A phenylalanine ring on an exposed loop is the landmark of this site. The target is a response regulator transcription factor from Streptomyces, possibly only one domain of it. The binder is a designed miniprotein of 78 residues.

Target: MRDAICDFIRSEPDMEVVGATDSGMDAVSLARTAHPHVVITELDLFSLSGVGLIKRLRQDEHGAAPRVIAFTLGVDDEMLTRIIHAGVNGVLAESATRHEVVAAVHAAAKGHMSLAPQLAQRLIEWFRLNNGHFDERLRQSAGSLTSREREVLRLMARGGTMEHIAQKLCIEMTTVRTHIYRMRTKLAIHDRAQLVAFAYRAGLMQAA
Starting design: MNYSALLMELADKVEDALKKNDKEEFKKLFEEYGDLFDEIRRRIENGDQSGLTDGDWNLMKILAAAFFQLAKKHGFIN

That landmark is the target's Phe134. Nearby helices add Phe127, Ile124 and Leu123, the target's Arg128 brings positive charge, and its Met113 and Leu115 lie on a neighboring loop. The binder meets this surface with its first and third helices. Its Met8 and Leu59 both touch Phe127 and Phe134, Ile62 reaches Ile84, Met113 and Leu123, and Gln69 hydrogen-bonds to the backbone of Leu115. The structures here are computed, and so is every effect on binding, judged from how a structure prediction model rates the interface; nothing is measured. Each mutant is compared with the parent sequence, the best design so far.

The first mutant carries S4A in helix 1 and A66L in helix 3. Looking at the pair, the predicted binding verdict is unfavorable, and the parent sequence stays. In the parent, Ser4 touches the target's Phe134, while Ala66 sits against Ala120 and Ile124. The mutant's own placement is too uncertain to read contacts from, and the two mutations cannot be separated here.

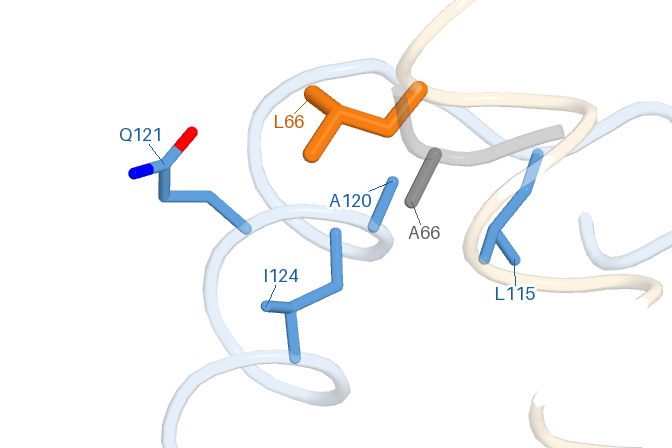
Close-up of A66L near the target's Ala120, Gln121 and Ile124, with the old side chain gray, the new one orange and the target's residues blue. Dashes in these pictures mark polar contacts in a single prediction; the text counts only contacts that most of the models share.

The next mutant carries A66L alone. Predicted effect on affinity: detrimental, so the parent sequence is kept. This isolates the mutation: leucine at 66 is enough to cause a loss without S4A. The likely reason is size, since alanine already rests against Ala120 and Ile124 and leucine needs more room. No reliable pose exists to confirm it.

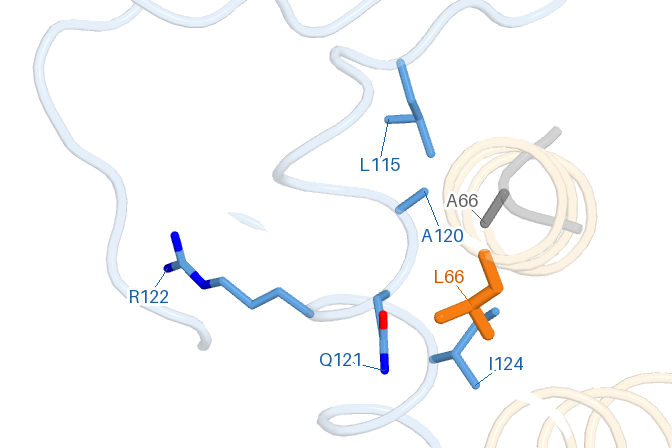
A66L laid onto the parent pose, near the target's Leu115, Ala120 and Ile124.

A11V in helix 1 and L63F in helix 3 come together. One would expect this mutant to bind the target more weakly than the parent sequence, which remains in place. Ala11 only grazes the target's Ile124 and Arg128, whereas Leu63 lies on Phe127. Both replacements are larger, and crowding may be the problem, though the model settles on no dependable arrangement.

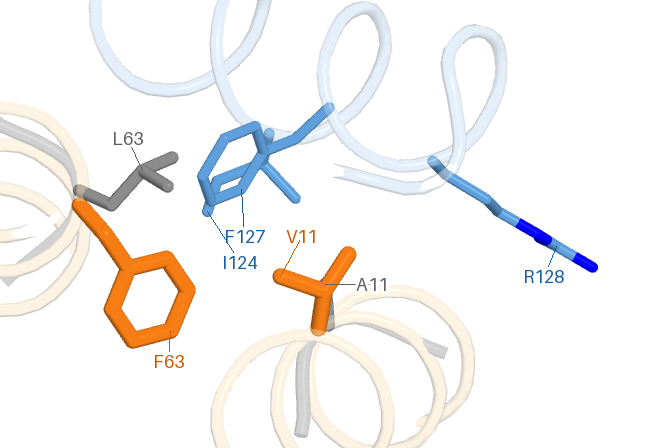
Close-up of A11V and L63F beside the target's Ile124, Phe127 and Arg128.

I62Y changes the middle of helix 3. The mutation is predicted to hurt binding, and the parent sequence is unchanged. Ile62 nestles among the target's Ile84, Met113 and Leu123. Tyrosine is bulkier and carries a polar hydroxyl, which probably suits these nonpolar neighbors less well; its modelled position is not trustworthy enough to show how.

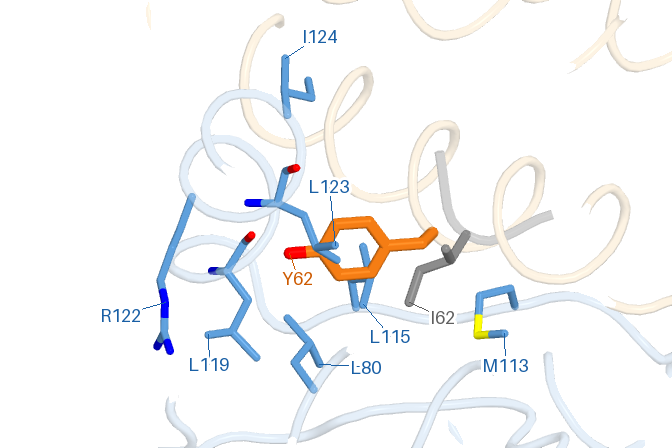
I62Y laid onto the parent pose, near the target's Met113, Leu115 and Leu123.

Four mutations follow together: N2L near the start of the chain, E15I in helix 1, and D56E and L70F in helix 3. From what the model says, the combination likely diminishes binding, and the parent sequence is retained. Glu15 packs on the target's Arg128 but lies near the like-charged Glu125; Leu70 covers Gln121 and Ile124. Asn2 scarcely meets Arg139, and Asp56 has no lasting contact. With the mutant's pose unclear, the loss cannot be assigned to any one change.

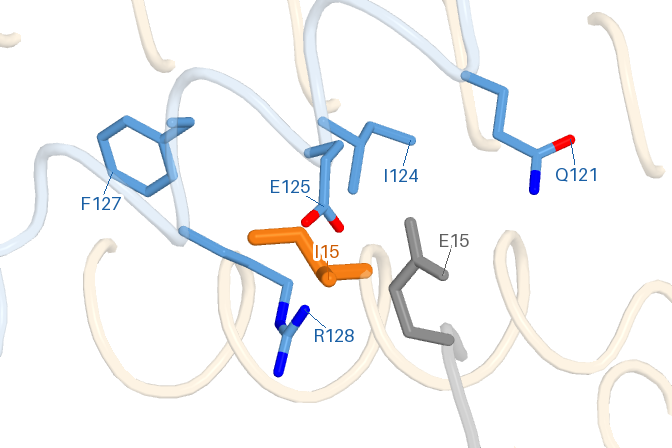
E15I laid onto the parent pose, near the target's Ile124, Glu125 and Arg128.

N2D and I62M form the next pair. Looking at them, the predicted binding verdict is favorable, and this mutant becomes the parent sequence. Met62 keeps Ile84, Met113 and Leu123 and adds the target's Leu115, a nonpolar match that may contribute. Asp2 has no steady contact. The whole pose shifts: Leu59 gains His85 but leaves Phe127, and Ser4 leaves Phe134. The pair shares the credit.

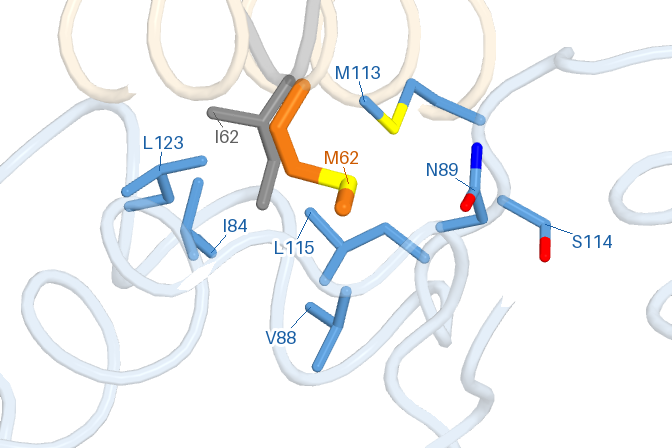
Close-up of I62M near the target's Ile84, Met113, Leu115 and Leu123.

A65L and A66I enlarge two adjacent alanines in helix 3. Predicted effect on affinity: strongly detrimental, so the parent sequence stands. Ala65 touches the target's Met113, and Ala66 touches Ala120 and Ile124. Added bulk is again a plausible cause, in keeping with the loss from A66L alone, but the contacts of the mutant cannot be resolved.

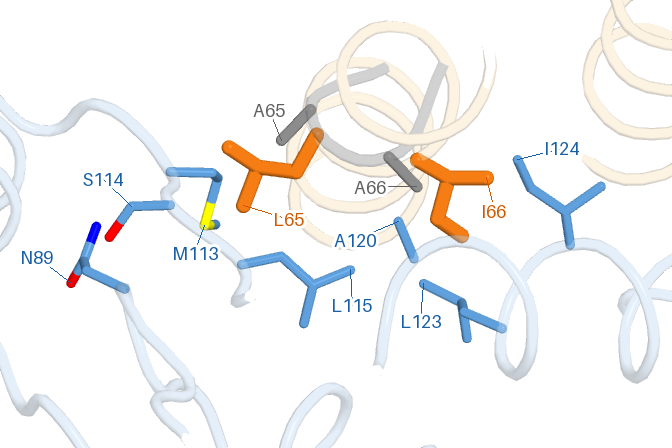
A65L and A66I laid onto the parent pose, near the target's Met113, Ala120 and Ile124.

N58L, M62H, A66K and F67L all fall in helix 3. One would expect this mutant to bind the target far more weakly than the parent sequence, which is kept. In the parent, Asn58 meets the target's Gly87, Met62 holds its nonpolar cluster, and Ala66 and Phe67 both reach Ile124. Histidine and lysine bring polarity to largely nonpolar surroundings, a likely handicap, though the four effects remain entangled and the pose is unsettled.

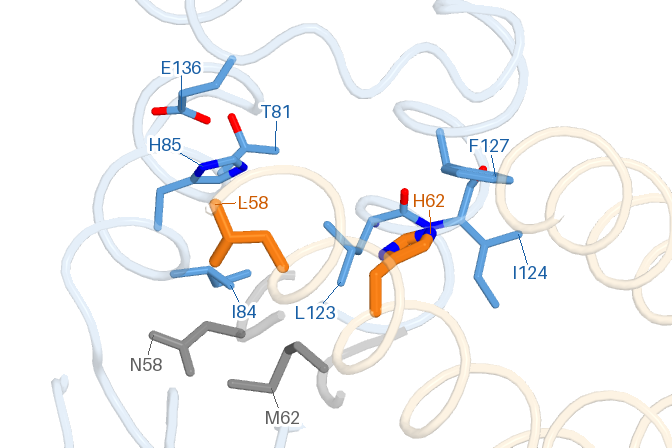
N58L and M62H laid onto the parent pose, near the target's Ile84, His85 and Leu123.

F37L lies in helix 2. The mutation is predicted to help binding by a large margin, and the mutant becomes the parent sequence. Neither phenylalanine nor leucine at 37 steadily touches the target. The pose shifts, and Glu15 moves away from the like-charged Glu125 of the target, but the contacts do not account for so large a gain.

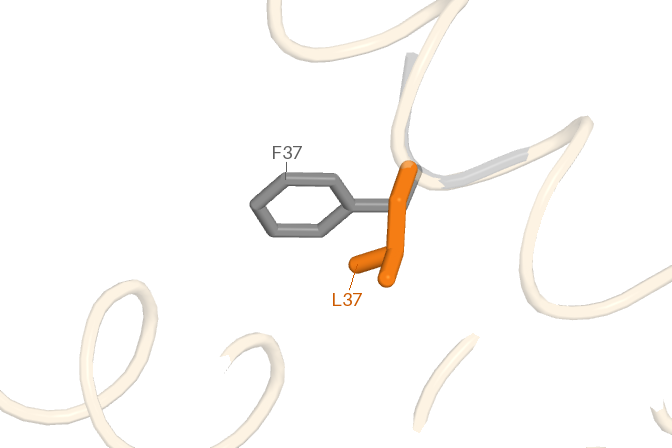
Close-up of F37L, with the old binder laid onto the new pose and no target residue close enough to be drawn.

A11Q and E15Y both change helix 1. From what the model says, the pair likely diminishes binding severely, and the parent sequence stays. Ala11 packs on the target's Phe127, but Gln11 merely brushes it and Arg128. Tyr15 keeps Glu15's contacts with Ile124 and Arg128 and even adds a hydrogen bond to Glu125. Swapping a small nonpolar residue for a polar one beside Phe127 may cost more than that bond returns.

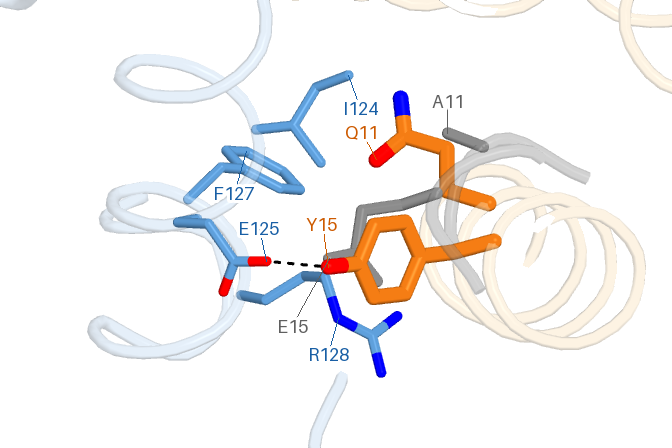
Close-up of A11Q and E15Y near the target's Ile124, Glu125, Phe127 and Arg128.

L59H, M62T, A65Y and Q69I are introduced together in helix 3. Looking at this set, the predicted binding verdict is highly unfavorable, and the parent sequence is retained. Leu59 packs on the target's Ile84, His85 and Trp126, Met62 on its nonpolar cluster and Ala65 on Met113, while Gln69 bonds to the backbone of Leu115. Isoleucine cannot make that side-chain hydrogen bond, one probable cost among several that cannot be separated. The mutant's interface is left undefined.

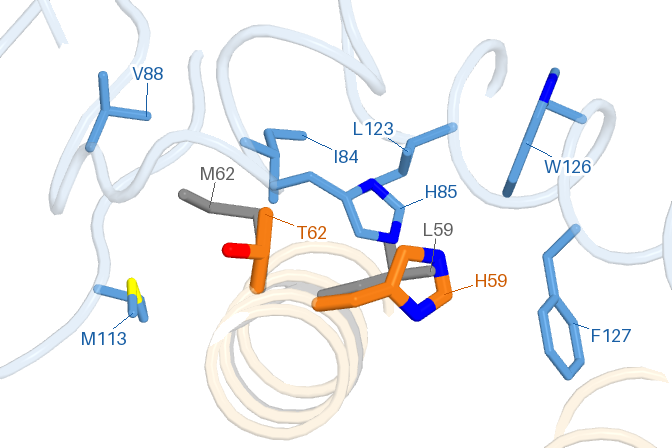
L59H and M62T laid onto the parent pose, near the target's Ile84, Met113, Leu123 and Trp126.

M8Q and D12M sit one turn apart in helix 1. Predicted effect on affinity: beneficial, so the mutant becomes the parent sequence. Met8 had covered the target's Phe127, Phe134 and Arg201; Gln8 rests on Gly132. Asp12 had a hydrogen bond to Asn131; Met12 packs on Phe127, Asn131 and Gly132. A nonpolar side chain at 12 probably suits Phe127 better than a charged one, but the two mutations are not tested apart.

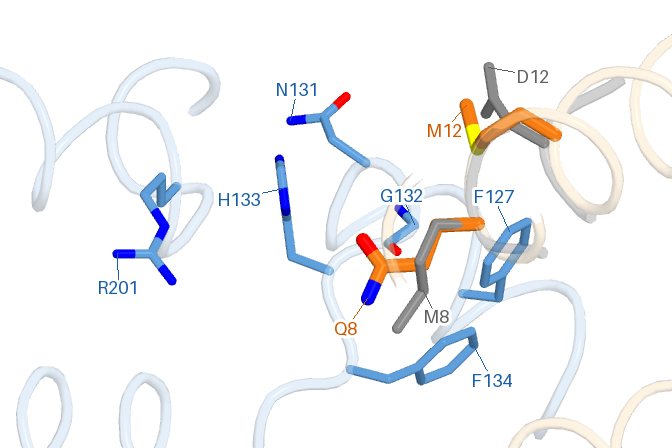
Close-up of M8Q and D12M near the target's Phe127, Asn131, Gly132 and Phe134.

Q8N in helix 1 joins G55H, L59A and L70I in helix 3. One would expect this mutant to bind the target much more weakly than the parent sequence, which remains. Asn8 barely meets Gly132, and Ala59 keeps the target's Phe134 but loses Ile84, His85 and Trp126. His55 gains His85, and Ile70 preserves the contacts of Leu70. The smaller side chain at 59 is a reasonable suspect, not a proven cause.

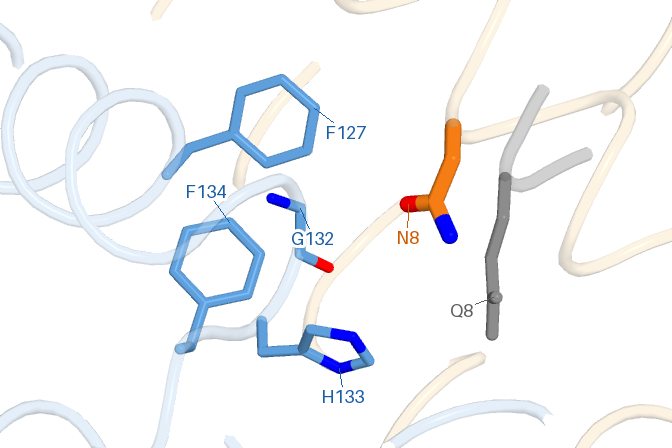
Close-up of Q8N near the target's Phe127, Gly132, His133 and Phe134.

M1S alters the first residue of the chain. The mutation is predicted to hurt binding badly, and the parent sequence is unchanged. Met1 has no steady contact with the target, and Ser1 appears in no pose worth interpreting. The contacts offer no explanation.

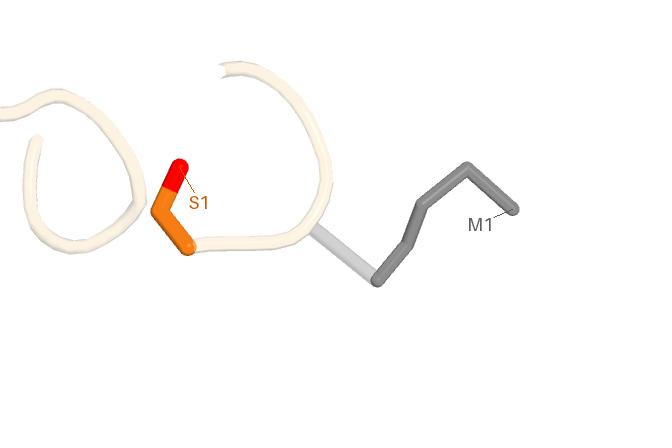
M1S laid onto the parent pose, with no target residue close enough to be drawn.

S4K and E15L in helix 1 combine with A65V and F68S in helix 3. From what the model says, the combination likely enhances binding, and this mutant becomes the parent sequence. Lys4 gains packing on the target's Phe134 and a salt bridge with Asp135, an opposite-charge pairing that plausibly helps. Leu15 gives up a salt bridge with Arg128 but still packs there and on Ile124. Val65 adds Ser114 to Met113, and position 68 has no steady contact either way. Elsewhere, Leu7 and Leu52 gain Phe134, while Gln69 loses Pro117. Credit belongs to the set.

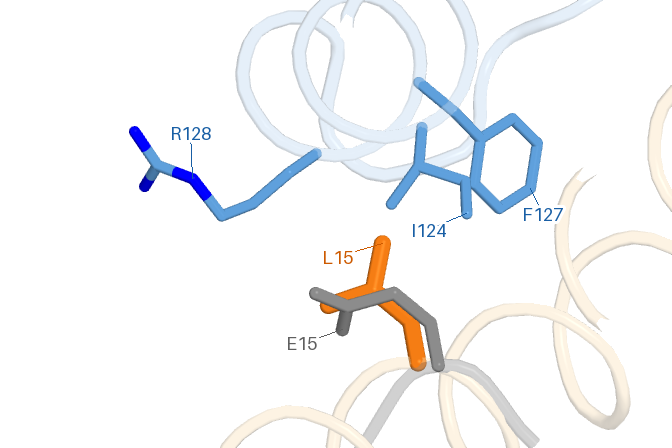
Close-up of E15L near the target's Ile124, Phe127 and Arg128.

R43K is a single mutation in helix 2. Looking at it, the predicted binding verdict is neutral, and the parent sequence is kept. Neither side chain steadily touches the target, and both are positively charged, which fits the lack of effect.

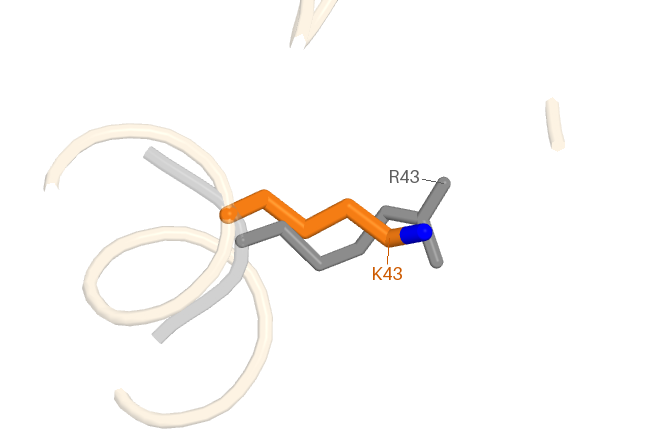
Close-up of R43K, with no target residue close enough to be drawn.

L7V in helix 1 comes with G55A, N58Y and M60Q in helix 3. Predicted effect on affinity: detrimental, so the parent sequence stays. Tyr58 gains a hydrogen bond to the target's Arg58 and packs on Arg58, Ile84, Gly87 and Val88 as well as Met113. Yet Val7 loses Phe134, Gln60 loses Phe127, Lys4 loses its salt bridge with Asp135, and Gln8 loses its hydrogen bond to His133. The new contacts seemingly do not repay those losses.

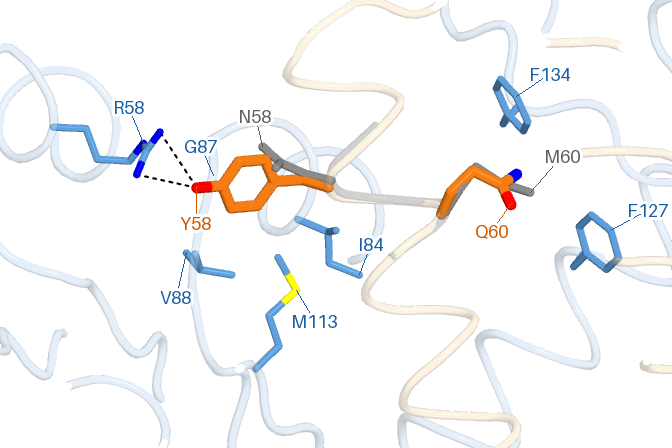
Close-up of N58Y and M60Q near the target's Arg58, Ile84, Phe127 and Phe134.

A5E in helix 1 and T53S in the loop before helix 3 are paired. One would expect this mutant to bind the target just as tightly as the parent sequence, which is retained. Position 5 has no steady contact before or after, and Thr53 only skims the target's Arg137. Lys19 loses its packing on Arg128, but the small role of the mutated positions fits a neutral result.

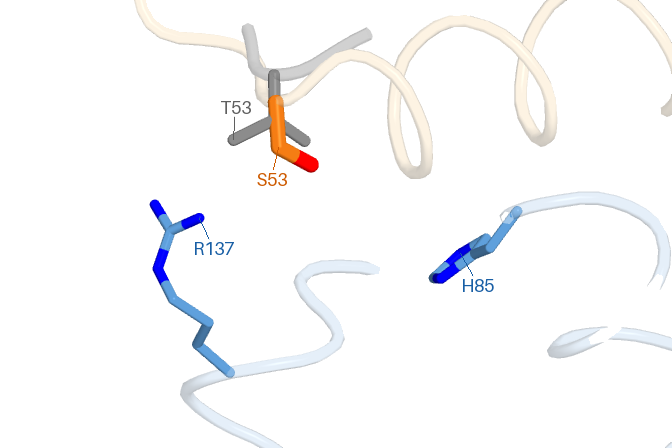
Close-up of T53S near the target's His85 and Arg137.

The overall best is therefore the mutant that introduced S4K, E15L, A65V and F68S, on top of N2D, I62M, F37L, M8Q and D12M. It is predicted to bind far better than the starting design.

Best design: MDYKALLQELAMKVLDALKKNDKEEFKKLFEEYGDLLDEIRRRIENGDQSGLTDGDWNLMKMLAVAFSQLAKKHGFIN

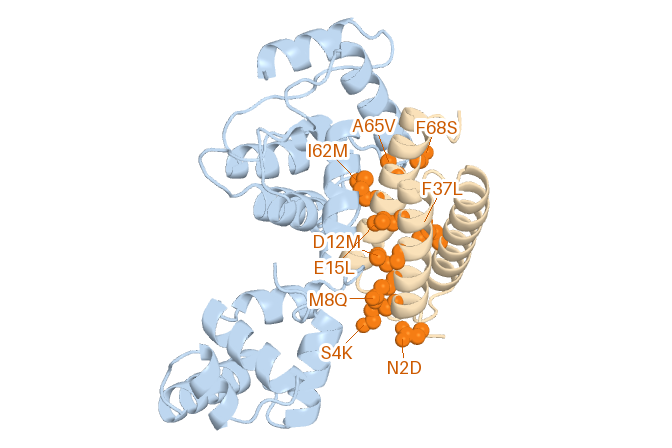
The whole final complex, target pale blue and binder pale orange, with side chains that differ from the start as orange spheres.

The predictions favor a binder whose first and third helices cover the target's nonpolar patch and use polar groups at its edges. At 62, methionine is the preferred choice among the target's Ile84, Met113, Leu115 and Leu123; tyrosine loses alone, and histidine and threonine appear only in losing combinations. Position 66 calls for alanine: leucine alone is harmful, and isoleucine and lysine fare no better in company. Valine at 65 belongs to a favorable set, while leucine and tyrosine there do not. Leucine at 59 and glutamine at 69 supply useful contacts, though their replacements are never isolated.

On helix 1, the favored pattern is lysine at 4 facing Asp135, leucine at 7 on Phe134, glutamine at 8 near His133, a small alanine at 11, and methionine at 12 on Phe127. Leucine at 15 is more tentative, because isoleucine there sits in a losing set. The things to avoid are bulk at 66 and polar side chains at 62, with polarity at 11 a weaker warning. Positions 1 and 37 also matter in the predictions, for reasons the contacts do not reveal, so a residue far from the target is not automatically free to change.